Reading a Helix-and-Strand Epitope: Notes on a Nanobody Interface

An exposed phenylalanine gives this site its character. It sits on a helix of the target, with a glutamine and a leucine close by, and beside the helix runs a strand that offers both side chains and open backbone. A binder here must cover a greasy, aromatic patch while living with charged residues around its rim.

The target is an antibiotic biosynthesis monooxygenase from Pseudomonas; the sequence shown may be one domain of it. The binder is a nanobody. Residues are numbered sequentially along each chain as shown.

Target sequence: MSSLSDLAASAPFVQSVDFIVPSDCLSGLVGALAERIELHSRAYPGFLAGCLHFSGQAGHQVGEVQMQLKWNSTADARLALQSPRANEPDLFQIALKHRTRSIVFRTYQLAAEVRFPATR

Starting nanobody: DVQLVESGGGSVQAGGSLRLSCAASGRTESILHMAWFRQAPGKEREFVVAINLRMGSPSYADSVKGRFTISVDNAKDTVYLQMNSLKPEDTAVYYCAAMARGPSRVQYDVYWGLGTQVTVSS

Co-folded model of the target and the binder:
Amino acid sequence: MSSLSDLAASAPFVQSVDFIVPSDCLSGLVGALAERIELHSRAYPGFLAGCLHFSGQAGHQVGEVQMQLKWNSTADARLALQSPRANEPDLFQIALKHRTRSIVFRTYQLAAEVRFPATR
Amino acid sequence: DVQLVESGGGSVQAGGSLRLSCAASGRTESILHMAWFRQAPGKEREFVVAINLRMGSPSYADSVKGRFTISVDNAKDTVYLQMNSLKPEDTAVYYCAAMARGPSRVQYDVYWGLGTQVTVSS
């Protein structure tokens, strides 16, 4: 077992979910995802934060929403996926409702942190 | 990759019923969710219902709740839409959609059928 594998099991953990949607669906999808985070995701043990970003240019028919969920550990995130809260909206059904064309999941773990002093 | 064929469309009087079918073929083992959408003339395609094939948990648009029911065949390659108490406002082309895991482990894509016409006369 590698030392990175041991670190991954106990280290802070980020899930990134990227949605490709029609540009006229961007705001509706962001709203639905924000509500899911506010009402459901933050209630899980070890949930730290959720962020939503979008990308799209005027005149383009397709845009992107990126959802990042931050967890205290990989184990906490895994337990949340295995035991969803009652009445939590299904993420894929939210995506379908907003005419999502594709979804990409990525995960990241803390490998290193570089900090600067607050006073320079 | 994934192909979807809708059937069961037709014409009925208001208050009538129709049952739509959507048969999936290709990489059907990769399908996680199926859905129905509809598009009336001059309008944007609108969500009707989606279902998680593993959990059997449907989510309906408010405009069809209590009147429409989605169900899944035992093989999970076919879904049905039972449409009761039909109204002229339900007149549209109905499209089946499937969300499936792509060849990569991390990407999911949506596939569409060609649609089937439903016409409800007053």

All structures and binding outcomes below are computed predictions, not laboratory measurements, and whether any of these designs really binds is unknown.

On the target, the phenylalanine is Phe92, its helix neighbours are Gln93 and Leu96, and the strand runs from Arg101 to Phe105. In the starting model, the binder's His33 (CDR1) and Met99 (CDR3) cover Phe92 and Leu96. Binder Tyr108 (CDR3) lies against Phe92 and Phe105, and the CDR3 backbone pairs with the strand. Binder Asn52 (CDR2) hydrogen-bonds to target Asp90. This nanobody is the first template; each mutant is compared with the template of the moment.

1. The first mutant combines N52S + Y108G. Annotation for the binder: the pair is predicted to make it bind the target far worse, so the template stays. Ser52 loses the hydrogen bond to target Asp90. Gly108 keeps its backbone bond to Ile103 but gives up the packing on Phe92 and Phe105. Glycine has no side chain to cover those rings, which probably contributes, though the two mutations are not separated.

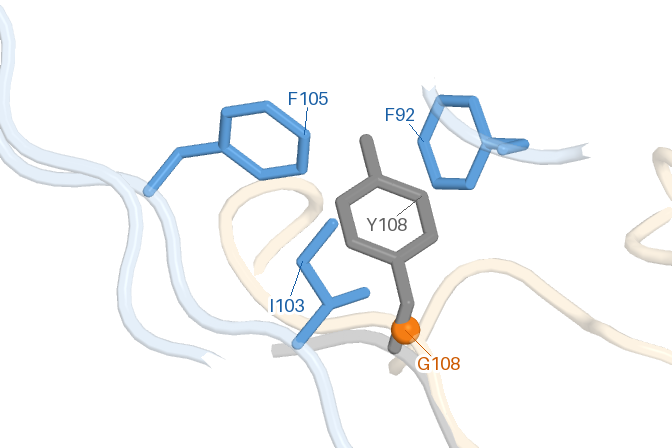
Close-up of Y108G, with the old side chain in gray, the new one in orange and target residues Phe92, Ile103 and Phe105 in blue. The close-ups each come from a single predicted structure, whose polar contacts are dashed; some don't hold up in repeat predictions, and the text doesn't count them.

2. Next comes I51Q + Y108R. For binding to the target, this pair is predicted to be detrimental, and the template is kept. Residue 51, in CDR2, has only a marginal contact with Gln93 to lose. Arg108 retains the backbone bond to Ile103 and touches Ile103 and Phe105, but no longer Phe92. A charged side chain plausibly suits this greasy surface less well than tyrosine; the pair alone cannot prove it.

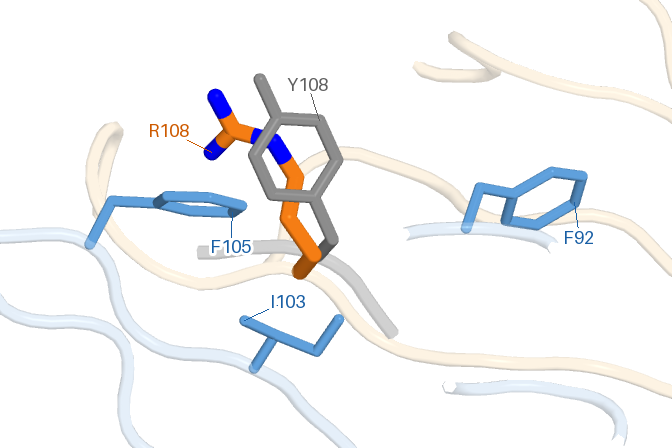
Close-up of Y108R beside target residues Phe92, Ile103 and Phe105.

3. Y108R is now tested alone. It is a predicted loss for binding, and the template does not change. Here Arg108 does reach Phe92, as well as Ile103 and Phe105, and the backbone bond survives. Contact count therefore does not explain the loss; the likelier cause is arginine's charge, set against a hydrophobic patch. Binder Glu44 also loses its salt bridge with target Arg99.

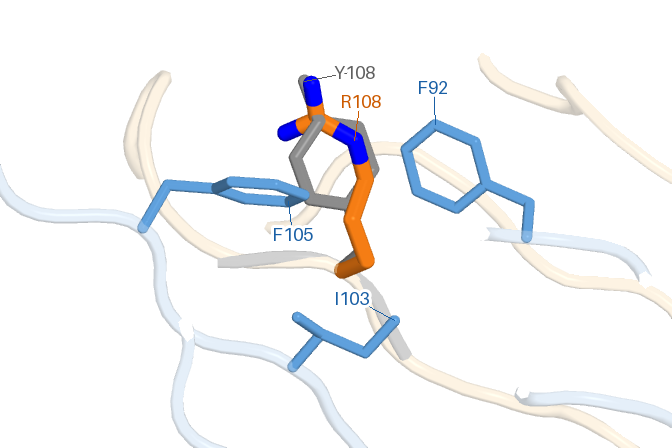
Close-up of Y108R as a single mutation, with target residues Phe92, Ile103 and Phe105.

4. This mutant carries A50I + S59V, both in CDR2. Judged against the template, it is predicted to confer diminished binding, so neither mutation is carried forward. Ile50 still touches Gln93 and adds Leu96. Meanwhile His33 loses Leu96, the Ser57 backbone loses its hydrogen bond to Gln93, and Glu44 loses Arg99. The added bulk may disturb its neighbours, but the mutations are not tested apart.

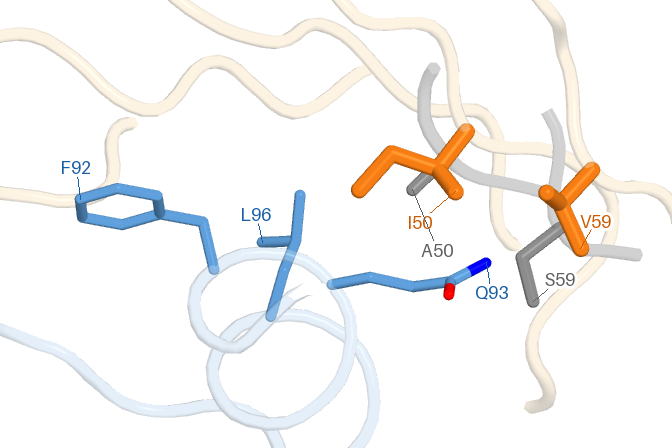
Close-up of A50I and S59V near target residues Phe92, Gln93 and Leu96.

5. Consider L32F + S59N, in CDR1 and CDR2. Annotation for the binder: the pair is predicted to make it bind the target no differently, and the template stands. Phe32 now packs on Phe92, which Leu32 only grazes, while Asn59 remains at the edge of Gln93. His33 also gains a hydrogen bond to Asp90. The contacts look richer, yet they do not show why no gain follows.

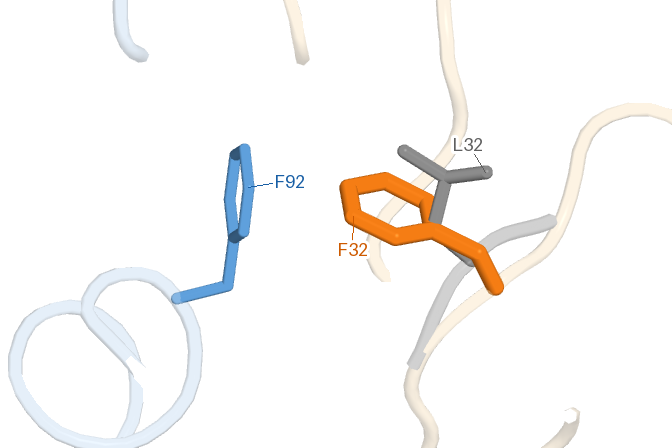
Close-up of L32F against target residue Phe92.

6. N52R + Y108R pairs a CDR2 mutation with one in CDR3. For binding to the target, it is predicted to be detrimental; the template remains. Arg52 replaces a hydrogen bond to Asp90 with a salt bridge, a sensible match of opposite charges. Arg108 again lies against Phe92, Ile103 and Phe105. The new salt bridge apparently does not make up for placing a charge on the hydrophobic patch.

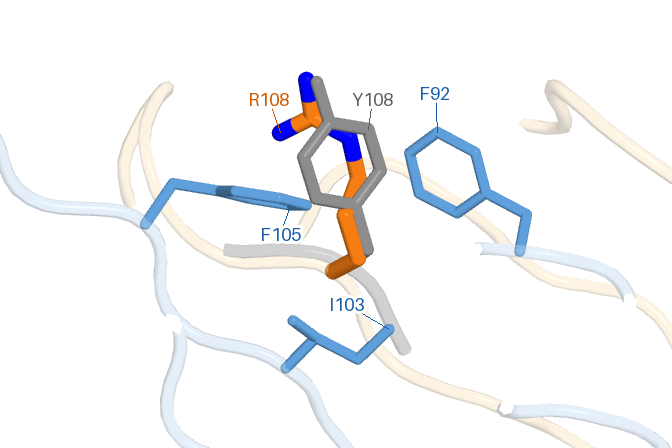
Close-up of Y108R, from the mutant that also carries N52R, with target residues Phe92, Ile103 and Phe105.

7. V106F + Y108M changes two CDR3 residues. It is predicted to be binding-neutral, and the template is retained. Met108 packs on Phe92 and Phe105 as tyrosine does, and residue 106 keeps its backbone pairing with Phe105. Methionine is uncharged and hydrophobic, so it may replace the tyrosine adequately without a ring. An offsetting effect from Phe106 cannot be excluded.

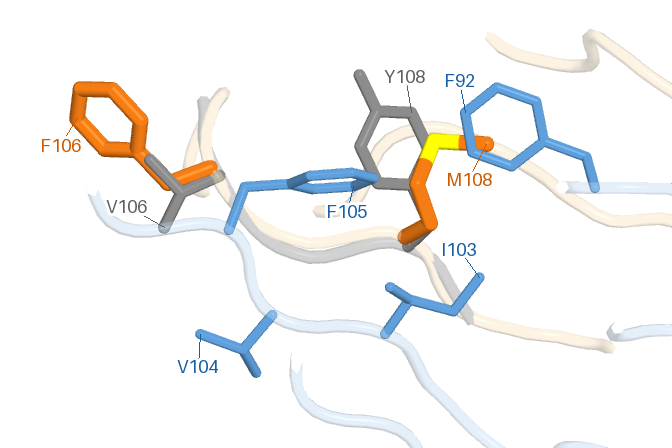
Close-up of Y108M and V106F near target residues Phe92, Ile103, Val104 and Phe105.

8. In A50Y + D109S, CDR2 receives a large aromatic residue and CDR3 loses an acid. Judged against the template, the pair is predicted to confer diminished binding and is set aside. Tyr50 hydrogen-bonds to Asp90 and packs on Asp90, Phe92, Gln93 and Leu96. But His33 loses Leu96 and Glu44 loses Arg99. The large ring may win contacts at its neighbours' expense; the share due to D109S is unknown.

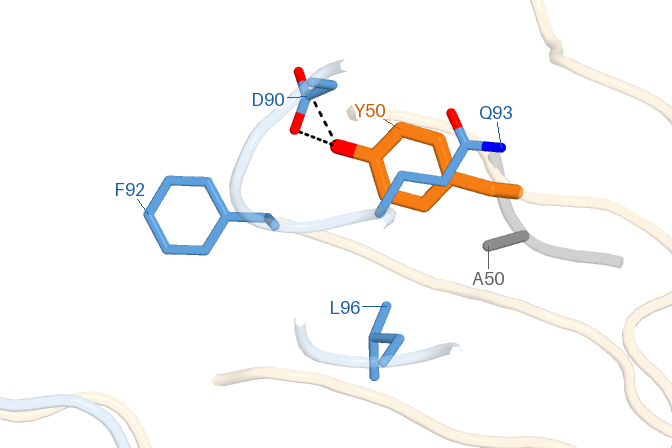
Close-up of A50Y among target residues Asp90, Phe92, Gln93 and Leu96.

9. A50T makes a much smaller change at the same CDR2 position. Annotation for the binder: it is predicted to make it bind the target no differently, so the template is unchanged. Thr50 packs on Gln93 just as Ala50 does. The modest increase in size appears to be tolerated.

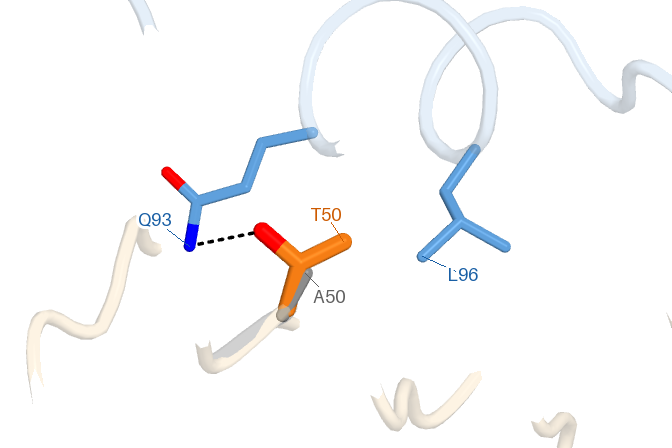
Close-up of A50T near target residues Gln93 and Leu96.

10. A50V keeps the size modest but makes the side chain more hydrophobic. For binding to the target, it is predicted to be neutral, and the template stays in place. Val50 touches Gln93 and adds Leu96, while Glu44 loses its salt bridge with Arg99. The gain and the loss may offset each other.

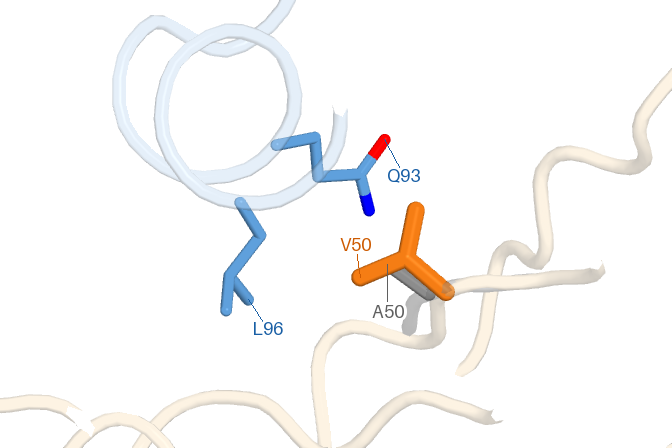
Close-up of A50V near target residues Gln93 and Leu96.

11. S104V + Q107E returns to CDR3. It is a predicted loss for binding, and the template holds. Residue 104 has no steady target contact before or after. Glu107 still packs on Val104, as Gln107 does, so the contacts do not explain the result. One possible reason is the negative charge now resting against a hydrophobic valine.

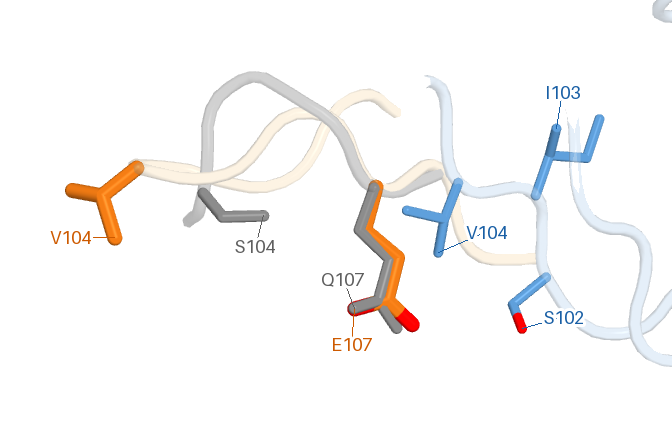
Close-up of Q107E and S104V with target residues Ser102, Ile103 and Val104.

12. V106G strips a CDR3 side chain down to hydrogen. Judged against the template, it is predicted to confer improved binding to the target, and this mutant becomes the new template. The backbone bond between residue 106 and Phe105 is the same before and after. Val106 makes no listed side-chain contact, so little is given up, but the contacts do not reveal where the gain comes from.

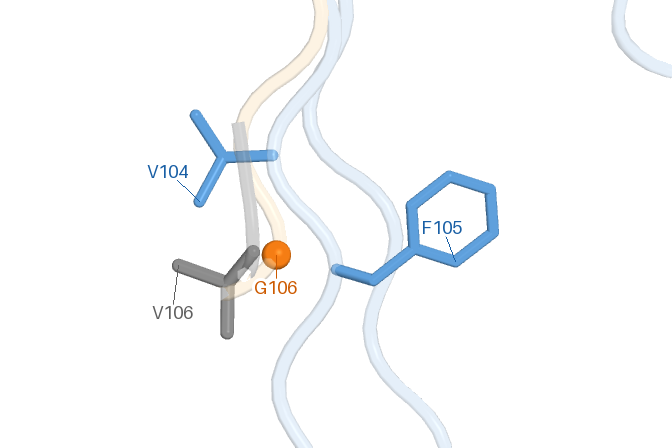
Close-up of V106G beside target residues Val104 and Phe105.

13. On the Gly106 template, Y108F removes only a hydroxyl. Annotation for the binder: it is predicted to make it bind the target no differently, and the template is kept. Phe108 preserves the packing on Phe92 and Phe105 and the backbone bond to Ile103. The hydroxyl therefore seems dispensable here.

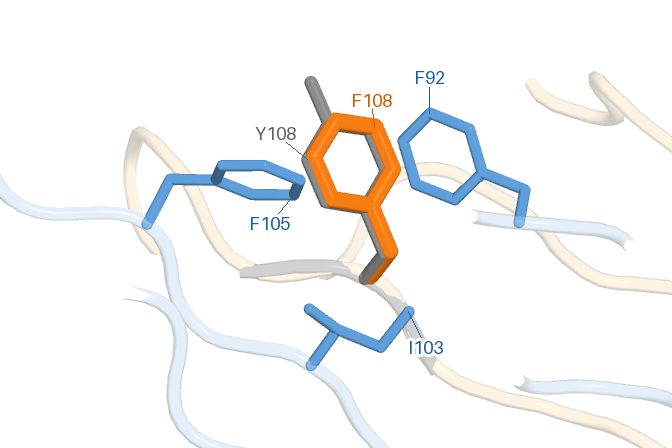
Close-up of Y108F with target residues Phe92, Ile103 and Phe105.

14. H33E puts an acid in CDR1. For binding to the target, it is predicted to be detrimental, so His33 stays in the template. Glu33 still touches Phe92 but loses Leu96 and comes close to Asp90, another acid. Repulsion between like charges is a likely reason. The Asn52 bond to Asp90 and the Ser57 backbone bond to Gln93 also disappear.

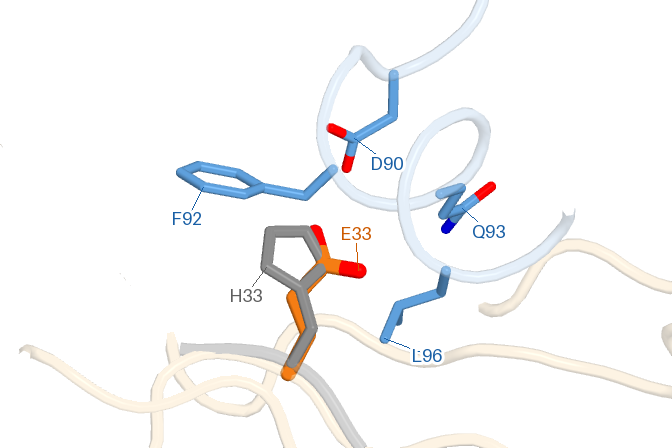
Close-up of H33E among target residues Asp90, Phe92, Gln93 and Leu96.

15. Y108R is repeated on the Gly106 template. It is a large predicted loss for binding, and the template survives. Arg108 keeps the backbone bond to Ile103 and touches Phe105, but Phe92 is left uncovered by this side chain. As before, a charged residue seems a poor partner for the aromatic patch.

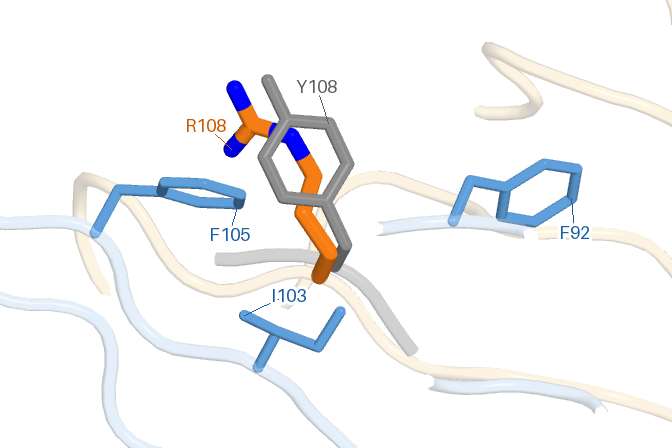
Close-up of Y108R on the Gly106 template, with target residues Phe92, Ile103 and Phe105.

16. H33W + M99L alters CDR1 and CDR3 together. Judged against the template, the pair is predicted to confer improved binding, and both mutations enter the new template. Trp33 spreads over Asp90, Phe92, Gln93 and Leu96, where His33 reaches only Phe92 and Leu96. Leu99 keeps Phe92 and Leu96 but drops Ile103. Asn52 and Ser57 lose their hydrogen bonds, while Ser59 gains one to Gln93. Tryptophan's broad aromatic surface may drive the gain, though M99L is not isolated.

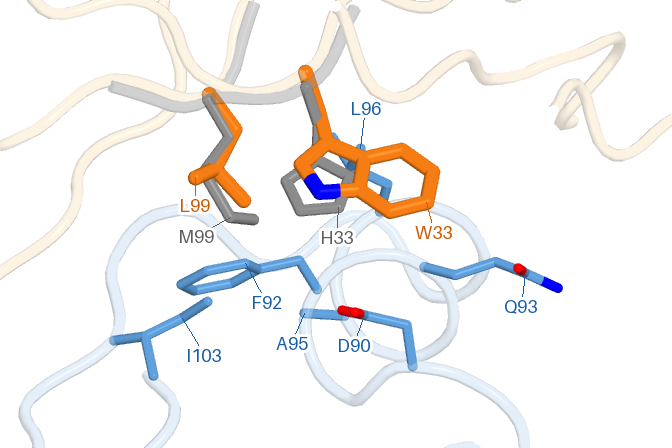
Close-up of H33W and M99L with target residues Asp90, Phe92, Gln93, Ala95, Leu96 and Ile103.

17. W33T + G106Y changes two residues of the new template. Annotation for the binder: the pair is predicted to make it bind the target far worse, so the template stays. Thr33 touches only Leu96. The Asn52 bond to Asp90 and the Ser57 bond to Gln93 return, yet they do not rescue the mutant. Losing the large aromatic surface probably matters, but Tyr106 may share the blame.

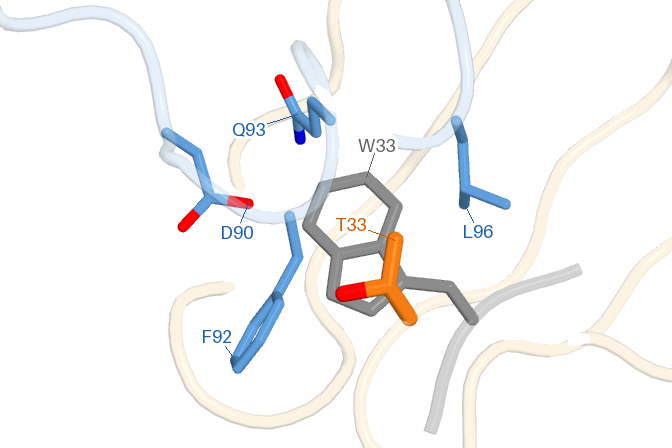
Close-up of W33T among target residues Asp90, Phe92, Gln93 and Leu96.

18. L99F + G106L adds bulk at two CDR3 positions. For binding to the target, it is predicted to be strongly detrimental, and the template is not replaced. Phe99 gains Ala95 and Ile103 while keeping Phe92 and Leu96. However, binder Ala35 and Val110 both lose Leu96. The extra bulk may disrupt the packing around it, with the two contributions unresolved.

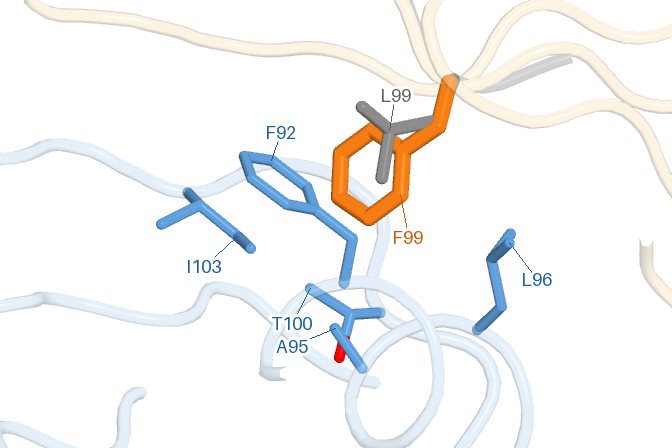
Close-up of L99F with target residues Phe92, Ala95, Leu96, Thr100 and Ile103.

The best design overall is the mutant from paragraph 16, carrying H33W + M99L + V106G relative to the start, and it is predicted to bind better than the starting nanobody.

Final nanobody: DVQLVESGGGSVQAGGSLRLSCAASGRTESILWMAWFRQAPGKEREFVVAINLRMGSPSYADSVKGRFTISVDNAKDTVYLQMNSLKPEDTAVYYCAALARGPSRGQYDVYWGLGTQVTVSS

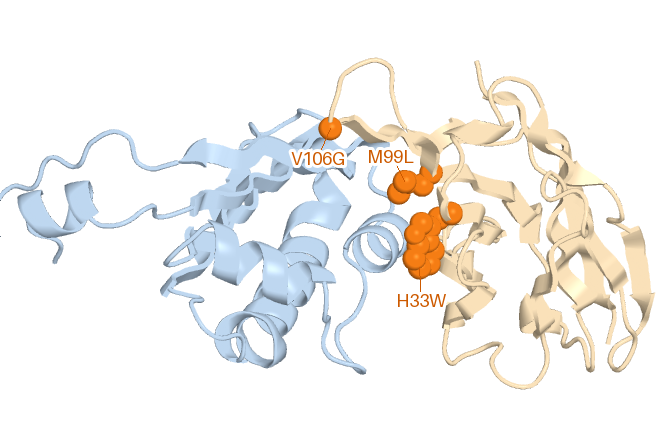
The whole final complex, with the target in pale blue, the binder in pale orange and the side chains that differ from the start as orange spheres.

What does this target want from a binder? The predictions favor a broad, uncharged cover over Phe92 and Leu96. At binder position 33, they favor tryptophan, with the caution that it arrives together with M99L; an acid near Asp90 is best avoided. At 99, leucine sits well in the best design, but its separate value is unknown.

Position 108 needs an uncharged side chain that packs on Phe92 and Phe105. Tyrosine and phenylalanine serve equally, and methionine looks acceptable in its pair. Arginine is disfavored every time it appears, even when it keeps the contacts.

At 106, the predictions favor glycine. Larger residues accompany heavy losses in the later template, always alongside a second mutation. At 50, small residues suffice: threonine and valine are neutral, while the isoleucine and tyrosine mutants do worse in combination. At 107, glutamine is the safer choice over glutamate, though that test also includes S104V.

Finally, polar bonds at the rim do not substitute for the hydrophobic core. The best design lacks the Asn52 bond to Asp90, and restoring it in the Thr33 mutant does not bring binding back in the predictions. Secure the aromatic patch first, keep the backbone pairing with the strand, and then consider the rim.